Fitting a helical minibinder to an actinomycete transcriptional regulator

The site on this transcriptional regulator from Actinomycetes posed a problem of mixed chemistry. Its helices displayed nonpolar side chains among charged ones, next to a loop at the start of the chain. A binder had to cover the greasy surface without stranding charges away from water. All structures and binding changes here were computed, and none was measured at the bench.

Target sequence: MIFETYGPILDLEKVISAPHAGLAETVPTIYRLLVEALSREPRVLPAMLAEVLARPHDPALQALRRHFIPRMLAGLGQWLANEMTAGRIRTLPVPLLMQQMIGPVLIHFMTRPATGEIPGLDLPGTEETCAVFAEAFLHAVAVDDVGGRDE

Starting binder, the first running best: SRRRRSEDDEEDDRLILRFLRRLFQRRIRALKRSPLSPTTATRRLRSFLRGVAEIVEPMLGDEALGRLADLIEETEDEFADYIRRVA

In silico complex, binder last:
Amino acid sequence: MIFETYGPILDLEKVISAPHAGLAETVPTIYRLLVEALSREPRVLPAMLAEVLARPHDPALQALRRHFIPRMLAGLGQWLANEMTAGRIRTLPVPLLMQQMIGPVLIHFMTRPATGEIPGLDLPGTEETCAVFAEAFLHAVAVDDVGGRDE
Amino acid sequence: SRRRRSEDDEEDDRLILRFLRRLFQRRIRALKRSPLSPTTATRRLRSFLRGVAEIVEPMLGDEALGRLADLIEETEDEFADYIRRVA
Repeated sequence: MIFETYGPILDLEKVISAPHAGLAETVPTIYRLLVEALSREPRVLPAMLAEVLARPHDPALQALRRHFIPRMLAGLGQWLANEMTAGRIRTLPVPLLMQQMIGPVLIHFMTRPATGEIPGLDLPGTEETCAVFAEAFLHAVAVDDVGGRDE
Repeated sequence: SRRRRSEDDEEDDRLILRFLRRLFQRRIRALKRSPLSPTTATRRLRSFLRGVAEIVEPMLGDEALGRLADLIEETEDEFADYIRRVA
């Protein structure tokens, strides 16, 4: 008897557990799945984050972080660590890589109701936003000139 | 369930459930003040509860998952009672 794990979470697990297809293909796919997970109505993540930011010492919110962080590290974090070990991504602390990858998407979707109503401020659609963030991440962390493989 | 839980994990589960009860009550109060129709407000509440559940289910043990399901049902029943009174 297995509870249904579905949608972007299941698709993300497939991508990060599959044989390597290359960073240039895998990273954009991860971003599309993250954006799909974050763009769902209702706006649960903004509501929860607001509580976390307002009450940093609340034992319940500390408990939530203690369980959420290790699960993220076991999934996406482990994938990033594997890519670093293979020499495809720069050696950086995994938590910082996760923040670089996830942070811009979180900020975009958390602030979108406010920024979307500003006259003259045209935000790109979800697909273009995903592509822009994926390209920026790859530019920052992918190892481009490792043809000789000195690792 | 997924893996065996420690006593510290069980305390964390209880704390998380207490936070979720608080979060759900804030959501109900906001929906009661909203200009949304009863049907739309009910749909919004249900979607919110499902979304929260999807986020927290991987971090809870089996007993806590059962208590989460109970909390969701209680929250939906509370809002349905409110809607009957104002409809």

1. The takeaway for R5W/R26H/E54L was that predicted binding held steady. In a shifted pose, the binder's His26 hydrogen-bonded to target Glu51 in place of a salt bridge, and Leu54 lay against target Tyr6 as the glutamate had. Trp5, in a binder loop, found no lasting partner. The starting design remained the running best.

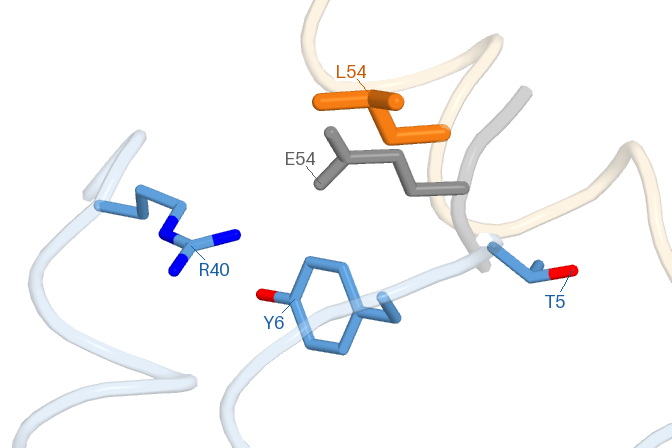
E54L near target Thr5, Tyr6 and Arg40, with the old side chain gray, the new one orange and target residues blue. The close-ups each come from a single predicted structure, whose polar contacts are dashed; the text counts only contacts that most of the models share.

2. Modeling suggested that, upon I16Y/E54S, the binder lost affinity. Tyr16, on its first helix, kept the isoleucine's contacts with target Ala63 and Leu64 and reached Phe68, but the pose moved. Ser54, on its second helix, gave up target Tyr6 and only grazed Thr5. Either crowding or lost packing may have been responsible.

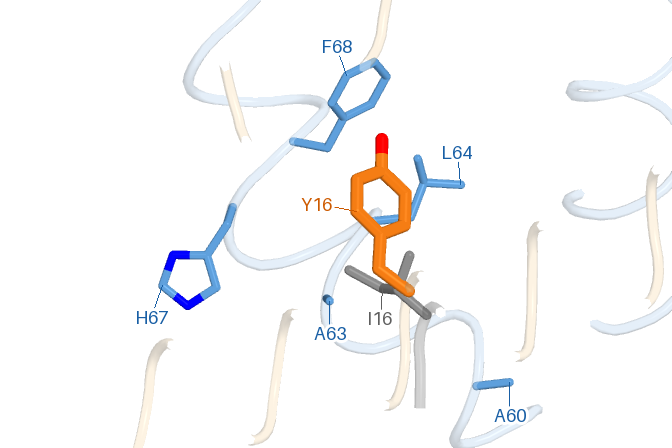
I16Y with target Ala60, Ala63, Leu64, His67 and Phe68.

3. Applied to the running best, I16T/L23E/S47A strongly disfavored binding in the model, and no reliable pose emerged. The binder's Ile16 had covered target Ala63 and Leu64, while its Leu23 had skimmed target Ala47, Met48 and Glu51. A more polar threonine, and a carboxylate brought near another, were plausible liabilities.

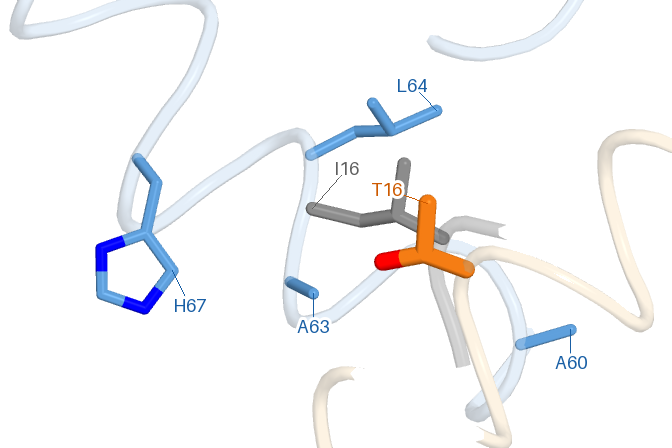
I16T with target Ala60, Ala63, Leu64 and His67.

4. In a word, the prediction for F19L/E54F/M59F was neutral. The binder's Phe54 spread from target Tyr6 to Gly7, Pro8, Ala37 and Arg40, and its Phe59 added target Ile9 and Arg71. Its smaller Leu19 no longer reached target Leu64, however, and the shifted binder left Pro42 and Leu45 of the target. Gains and losses apparently cancelled.

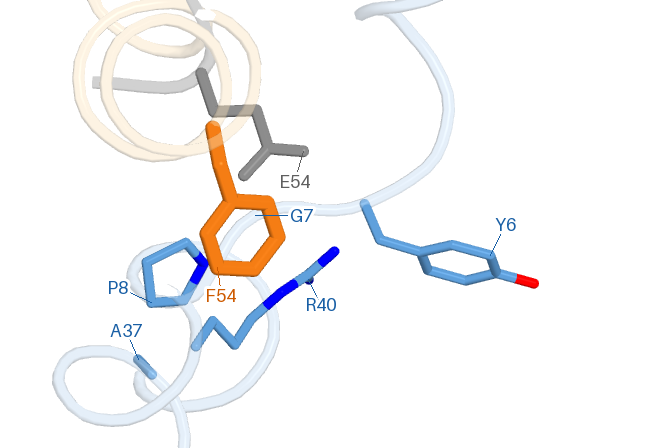
E54F with target Tyr6, Gly7, Pro8, Ala37 and Arg40.

5. Predicted affinity after R22H/F48S was reduced. The binder's Arg22 had formed a salt bridge with target Asp58, which histidine did not replace. Its Phe48 had covered target Pro42, Val44 and Ala47, whereas serine reached only Pro42. Both an ion pair and nonpolar cover disappeared, and either could have mattered.

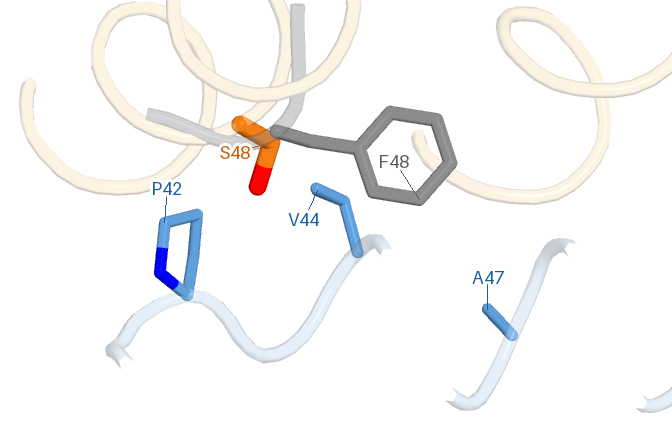
F48S with target Pro42, Val44 and Ala47.

6. For R5K/D9Y/F48H, the takeaway was that computed binding deteriorated. The binder's Tyr9 rested on target His67, which the aspartate had only brushed, and Lys5 made no stable contact. His48 of the binder scarcely reached target Pro42 and Val44. Together with design 5, this suggested that the patch preferred a large nonpolar partner.

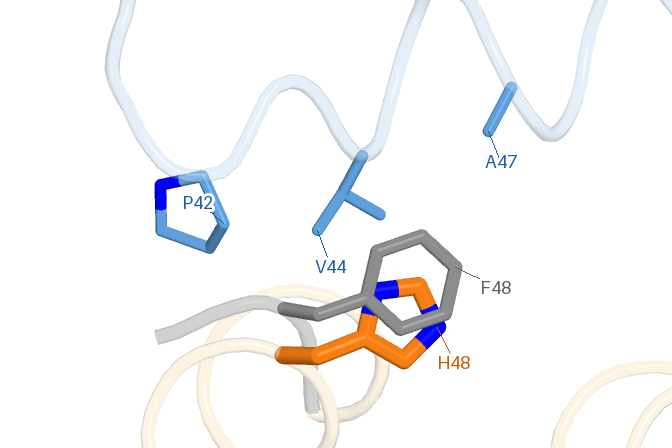
F48H with target Pro42, Val44 and Ala47.

7. Modeling indicated that, upon L15E/F19E/E54I, the binder lost much of its affinity, and it could not be placed with confidence. Its Leu15 had lain on target Pro59, Ala60 and Ala63, and its Phe19 on target Glu51, Leu61 and Leu64. Glutamates there would probably have been costly to bury, with the target's acidic Glu51 and Asp58 nearby.

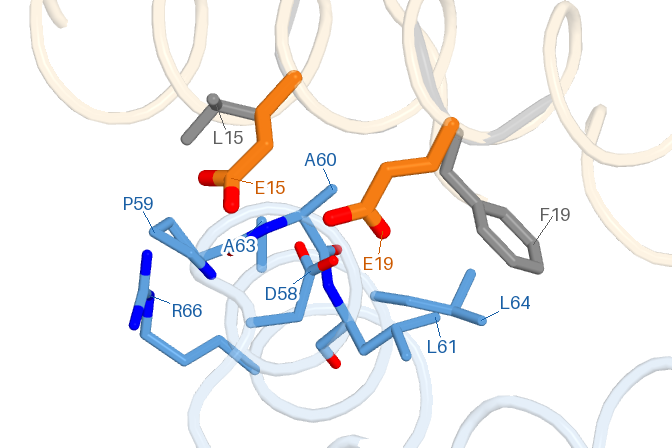
F19E and L15E laid onto the earlier design's pose, with target Asp58, Pro59, Ala60, Leu61, Ala63, Leu64 and Arg66.

8. Applied to the running best, A41S/E57D/M59I was predicted to favor binding. The binder's Asp57 met target Phe3, where the longer glutamate had held no steady contact. Its branched Ile59 kept methionine's hold on target His67 and Phe68, while Ser41 stayed clear of the interface. Engaging the target's N-terminal loop may have helped, though no swap was tested alone. This design became the running best.

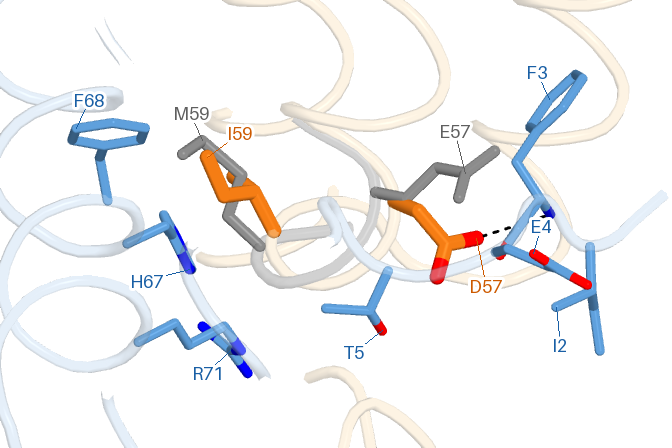
M59I and E57D with target Ile2, Phe3, Glu4, Thr5, His67, Phe68 and Arg71.

9. The one-word prediction for D9N/L23P/R26Y was worse. The binder's Pro23 lost the leucine's contact with target Met48, Tyr26 forfeited the salt bridge to target Glu51, and Asn9 drew back from target His67. Proline lacks a backbone NH and may also have disturbed the first helix; the pose did shift.

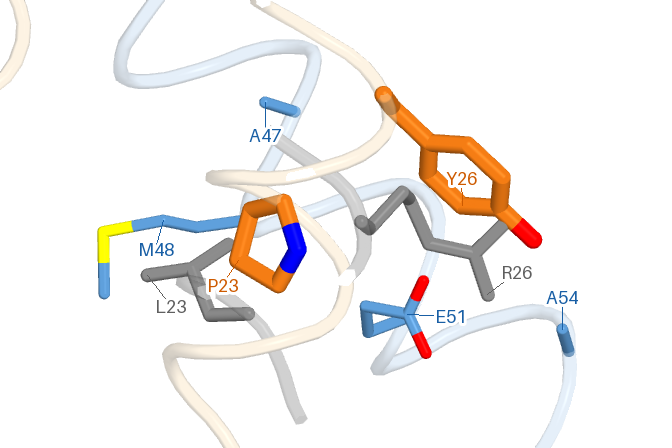
L23P and R26Y with target Ala47, Met48, Glu51 and Ala54.

10. Affinity after R26A/E54Y/I59V was computed to fall. The binder's Ala26 could not reach target Glu51, and its Tyr54 traded a salt bridge with target Arg40 for packing on Tyr6, Gly7 and Pro8. Val59 retained target His67 and Phe68, so the lost ion pairs seemed the likelier cause.

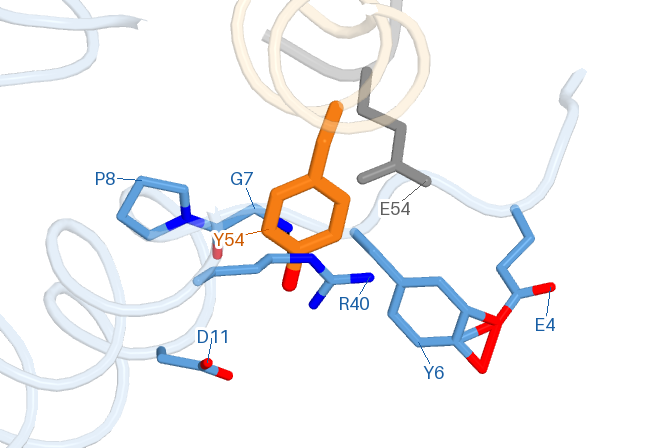
E54Y with target Glu4, Tyr6, Gly7, Pro8, Asp11 and Arg40.

11. The takeaway for R5N/L15I/R26N was no real change in predicted binding. The binder's Ile15 covered target Pro59, Ala60 and Ala63 as leucine had, and its Asn26 hydrogen-bonded to target Glu51. As in design 1, a neutral polar partner seemed adequate there. Asn5 removed a positive charge near target Arg71, but the binder's Arg4 moved close instead.

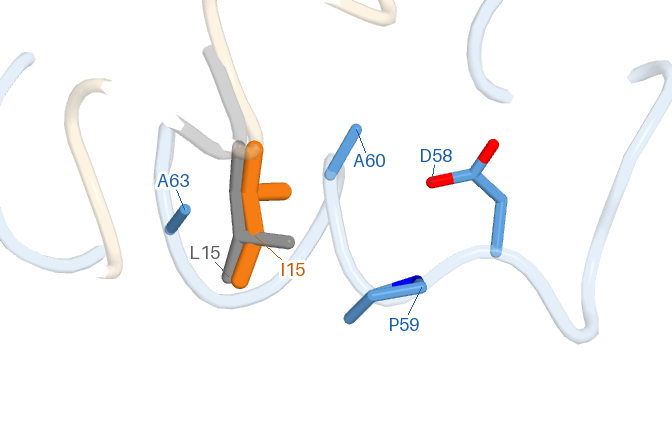
L15I with target Asp58, Pro59, Ala60 and Ala63.

12. Modeling suggested that, upon L15S/P58L, the binder retained its affinity. Its Ser15 kept target Pro59 and Ala60 but lost Ala63. Its Leu58 preserved proline's backbone hydrogen bond to target Arg71 and reached Ile9. The pose shifted, and a new hydrogen bond from binder Ser47 to target Glu41 may have helped offset the lost packing.

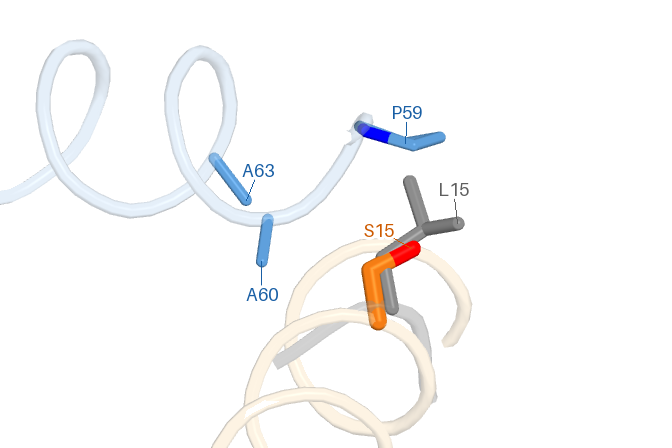
L15S with target Pro59, Ala60 and Ala63.

13. Applied to the running best, L23F/S47A favored binding in the model. The binder's Phe23 kept leucine's contacts with target Ala47 and Met48 and extended to Glu51. Its Ala47 sat on target Pro42 as serine had, without the hydroxyl. A broader ring and a helix-favoring methyl group could each have suited this largely nonpolar surface. Both swaps were carried into the new running best.

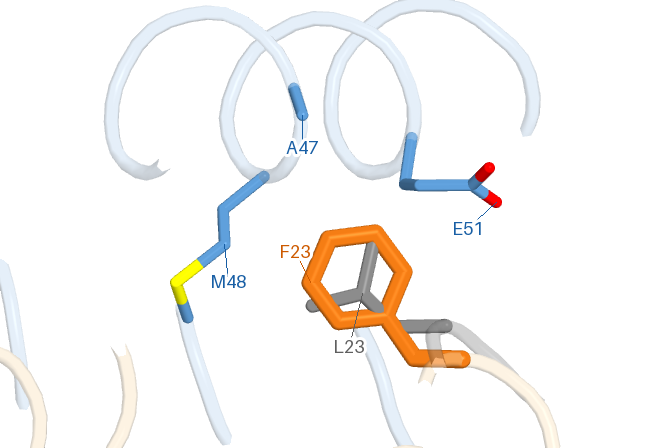
L23F with target Ala47, Met48 and Glu51.

14. Summed up briefly, D12L/E54L was predicted to be far worse. The binder's Asp12 had made a salt bridge with target Arg66 and a hydrogen bond with His67; leucine could make neither and merely leaned on target His67 and Arg71. Leu54 lost the backbone hydrogen bond that Glu54 now made with target Tyr6. The pose shifted, plausibly for want of these polar anchors.

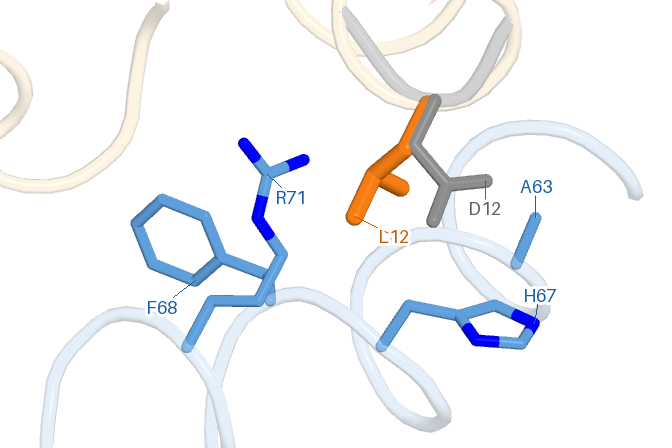
D12L, with the old binder laid onto the new pose, beside target Ala63, His67, Phe68 and Arg71.

15. Predicted affinity after R26W/E54V was sharply reduced. The binder's Trp26 made no lasting contact in place of the salt bridge to target Glu51. Val54 still touched target Tyr6 but lost the backbone hydrogen bond, and binder Asp57 and Leu65 let go of target Phe3. The grip on that loop appeared to loosen as a unit.

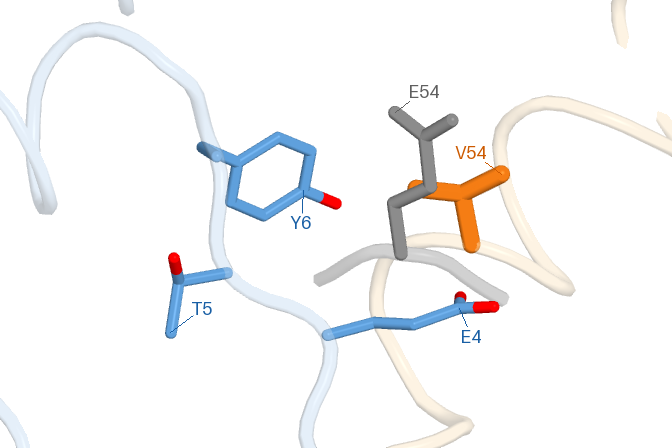
E54V with target Glu4, Thr5 and Tyr6.

16. The takeaway for D12A/E54Y/I59Q was a steep decline in computed binding. The binder's Ala12 lost the polar bonds to target Arg66 and His67, and its Tyr54 left target Glu4 and Tyr6 for Gly7, Pro8 and Arg40. Polar Gln59 abandoned target His67 and Phe68 for Met72 and a backbone hydrogen bond to Arg71. The pose shifted, and blame could not be apportioned.

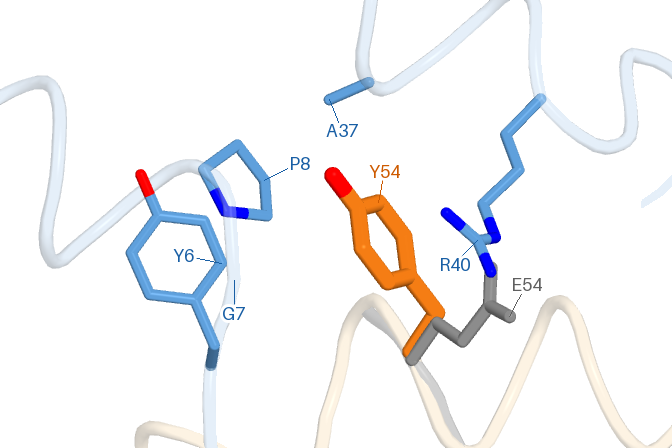
E54Y, with the old binder laid onto the new pose, beside target Tyr6, Gly7, Pro8, Ala37 and Arg40.

17. Modeling suggested that, upon F19A/E54D/A69Q, the binder lost a great deal of affinity. Its Asp54 kept the backbone bond to target Tyr6, and Gln69, on the third helix, gained target Ile2 and Phe3. Ala19, however, touched only target Ala60, vacating Glu51 and Leu61. The missing ring was a likely cause, although binder Asp57 and Pro58 also lost hydrogen bonds to target Phe3 and Arg71.

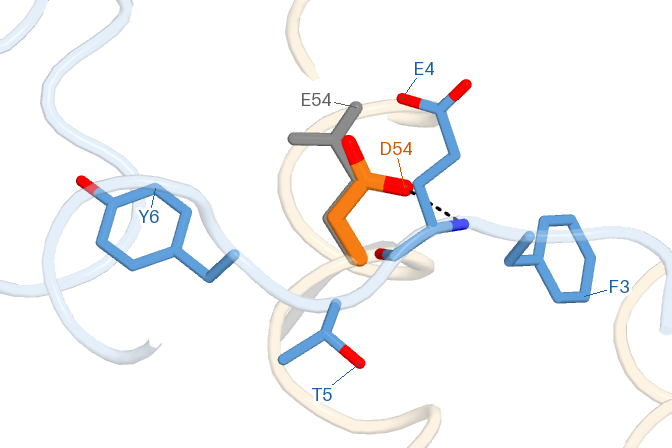
E54D with target Phe3, Glu4, Thr5 and Tyr6.

Design 13, carrying L23F/A41S/S47A/E57D/M59I, was the best overall. Its interface was modeled with confidence, and it was predicted to bind far better than the start.

Final binder: SRRRRSEDDEEDDRLILRFLRRFFQRRIRALKRSPLSPTTSTRRLRAFLRGVAEIVDPILGDEALGRLADLIEETEDEFADYIRRVA

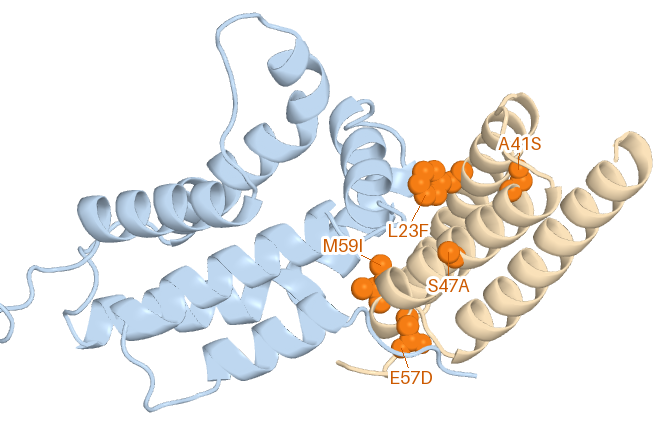
The final complex, with the target pale blue, the binder pale orange and side chains that differ from the start as orange spheres.

Because swaps always came in groups, preferences at single positions remained inferences. The predictions favored nonpolar cover for the target's helices: binder Ile16 on Ala63 and Leu64, Phe19 on Leu61, Phe23 on Ala47 and Met48, Phe48 on Val44, and Ile59 on His67 and Phe68. Binder position 15 accepted isoleucine or serine.

Around this core, they favored polar partners: binder Asp12 for target Arg66 and His67, Arg22 for target Asp58, and arginine or a smaller hydrogen-bond donor at position 26 for target Glu51. The target's N-terminal loop was best held by binder Glu54 and Asp57, through hydrogen bonds to its backbone, with binder Leu65, Leu68 and Ile72 gathered around target Phe3. The changes to avoid, by these predictions, were acids or proline on the first helix's nonpolar face, alanine at 19, polar residues at 48, and trading established polar anchors for hydrophobic bulk.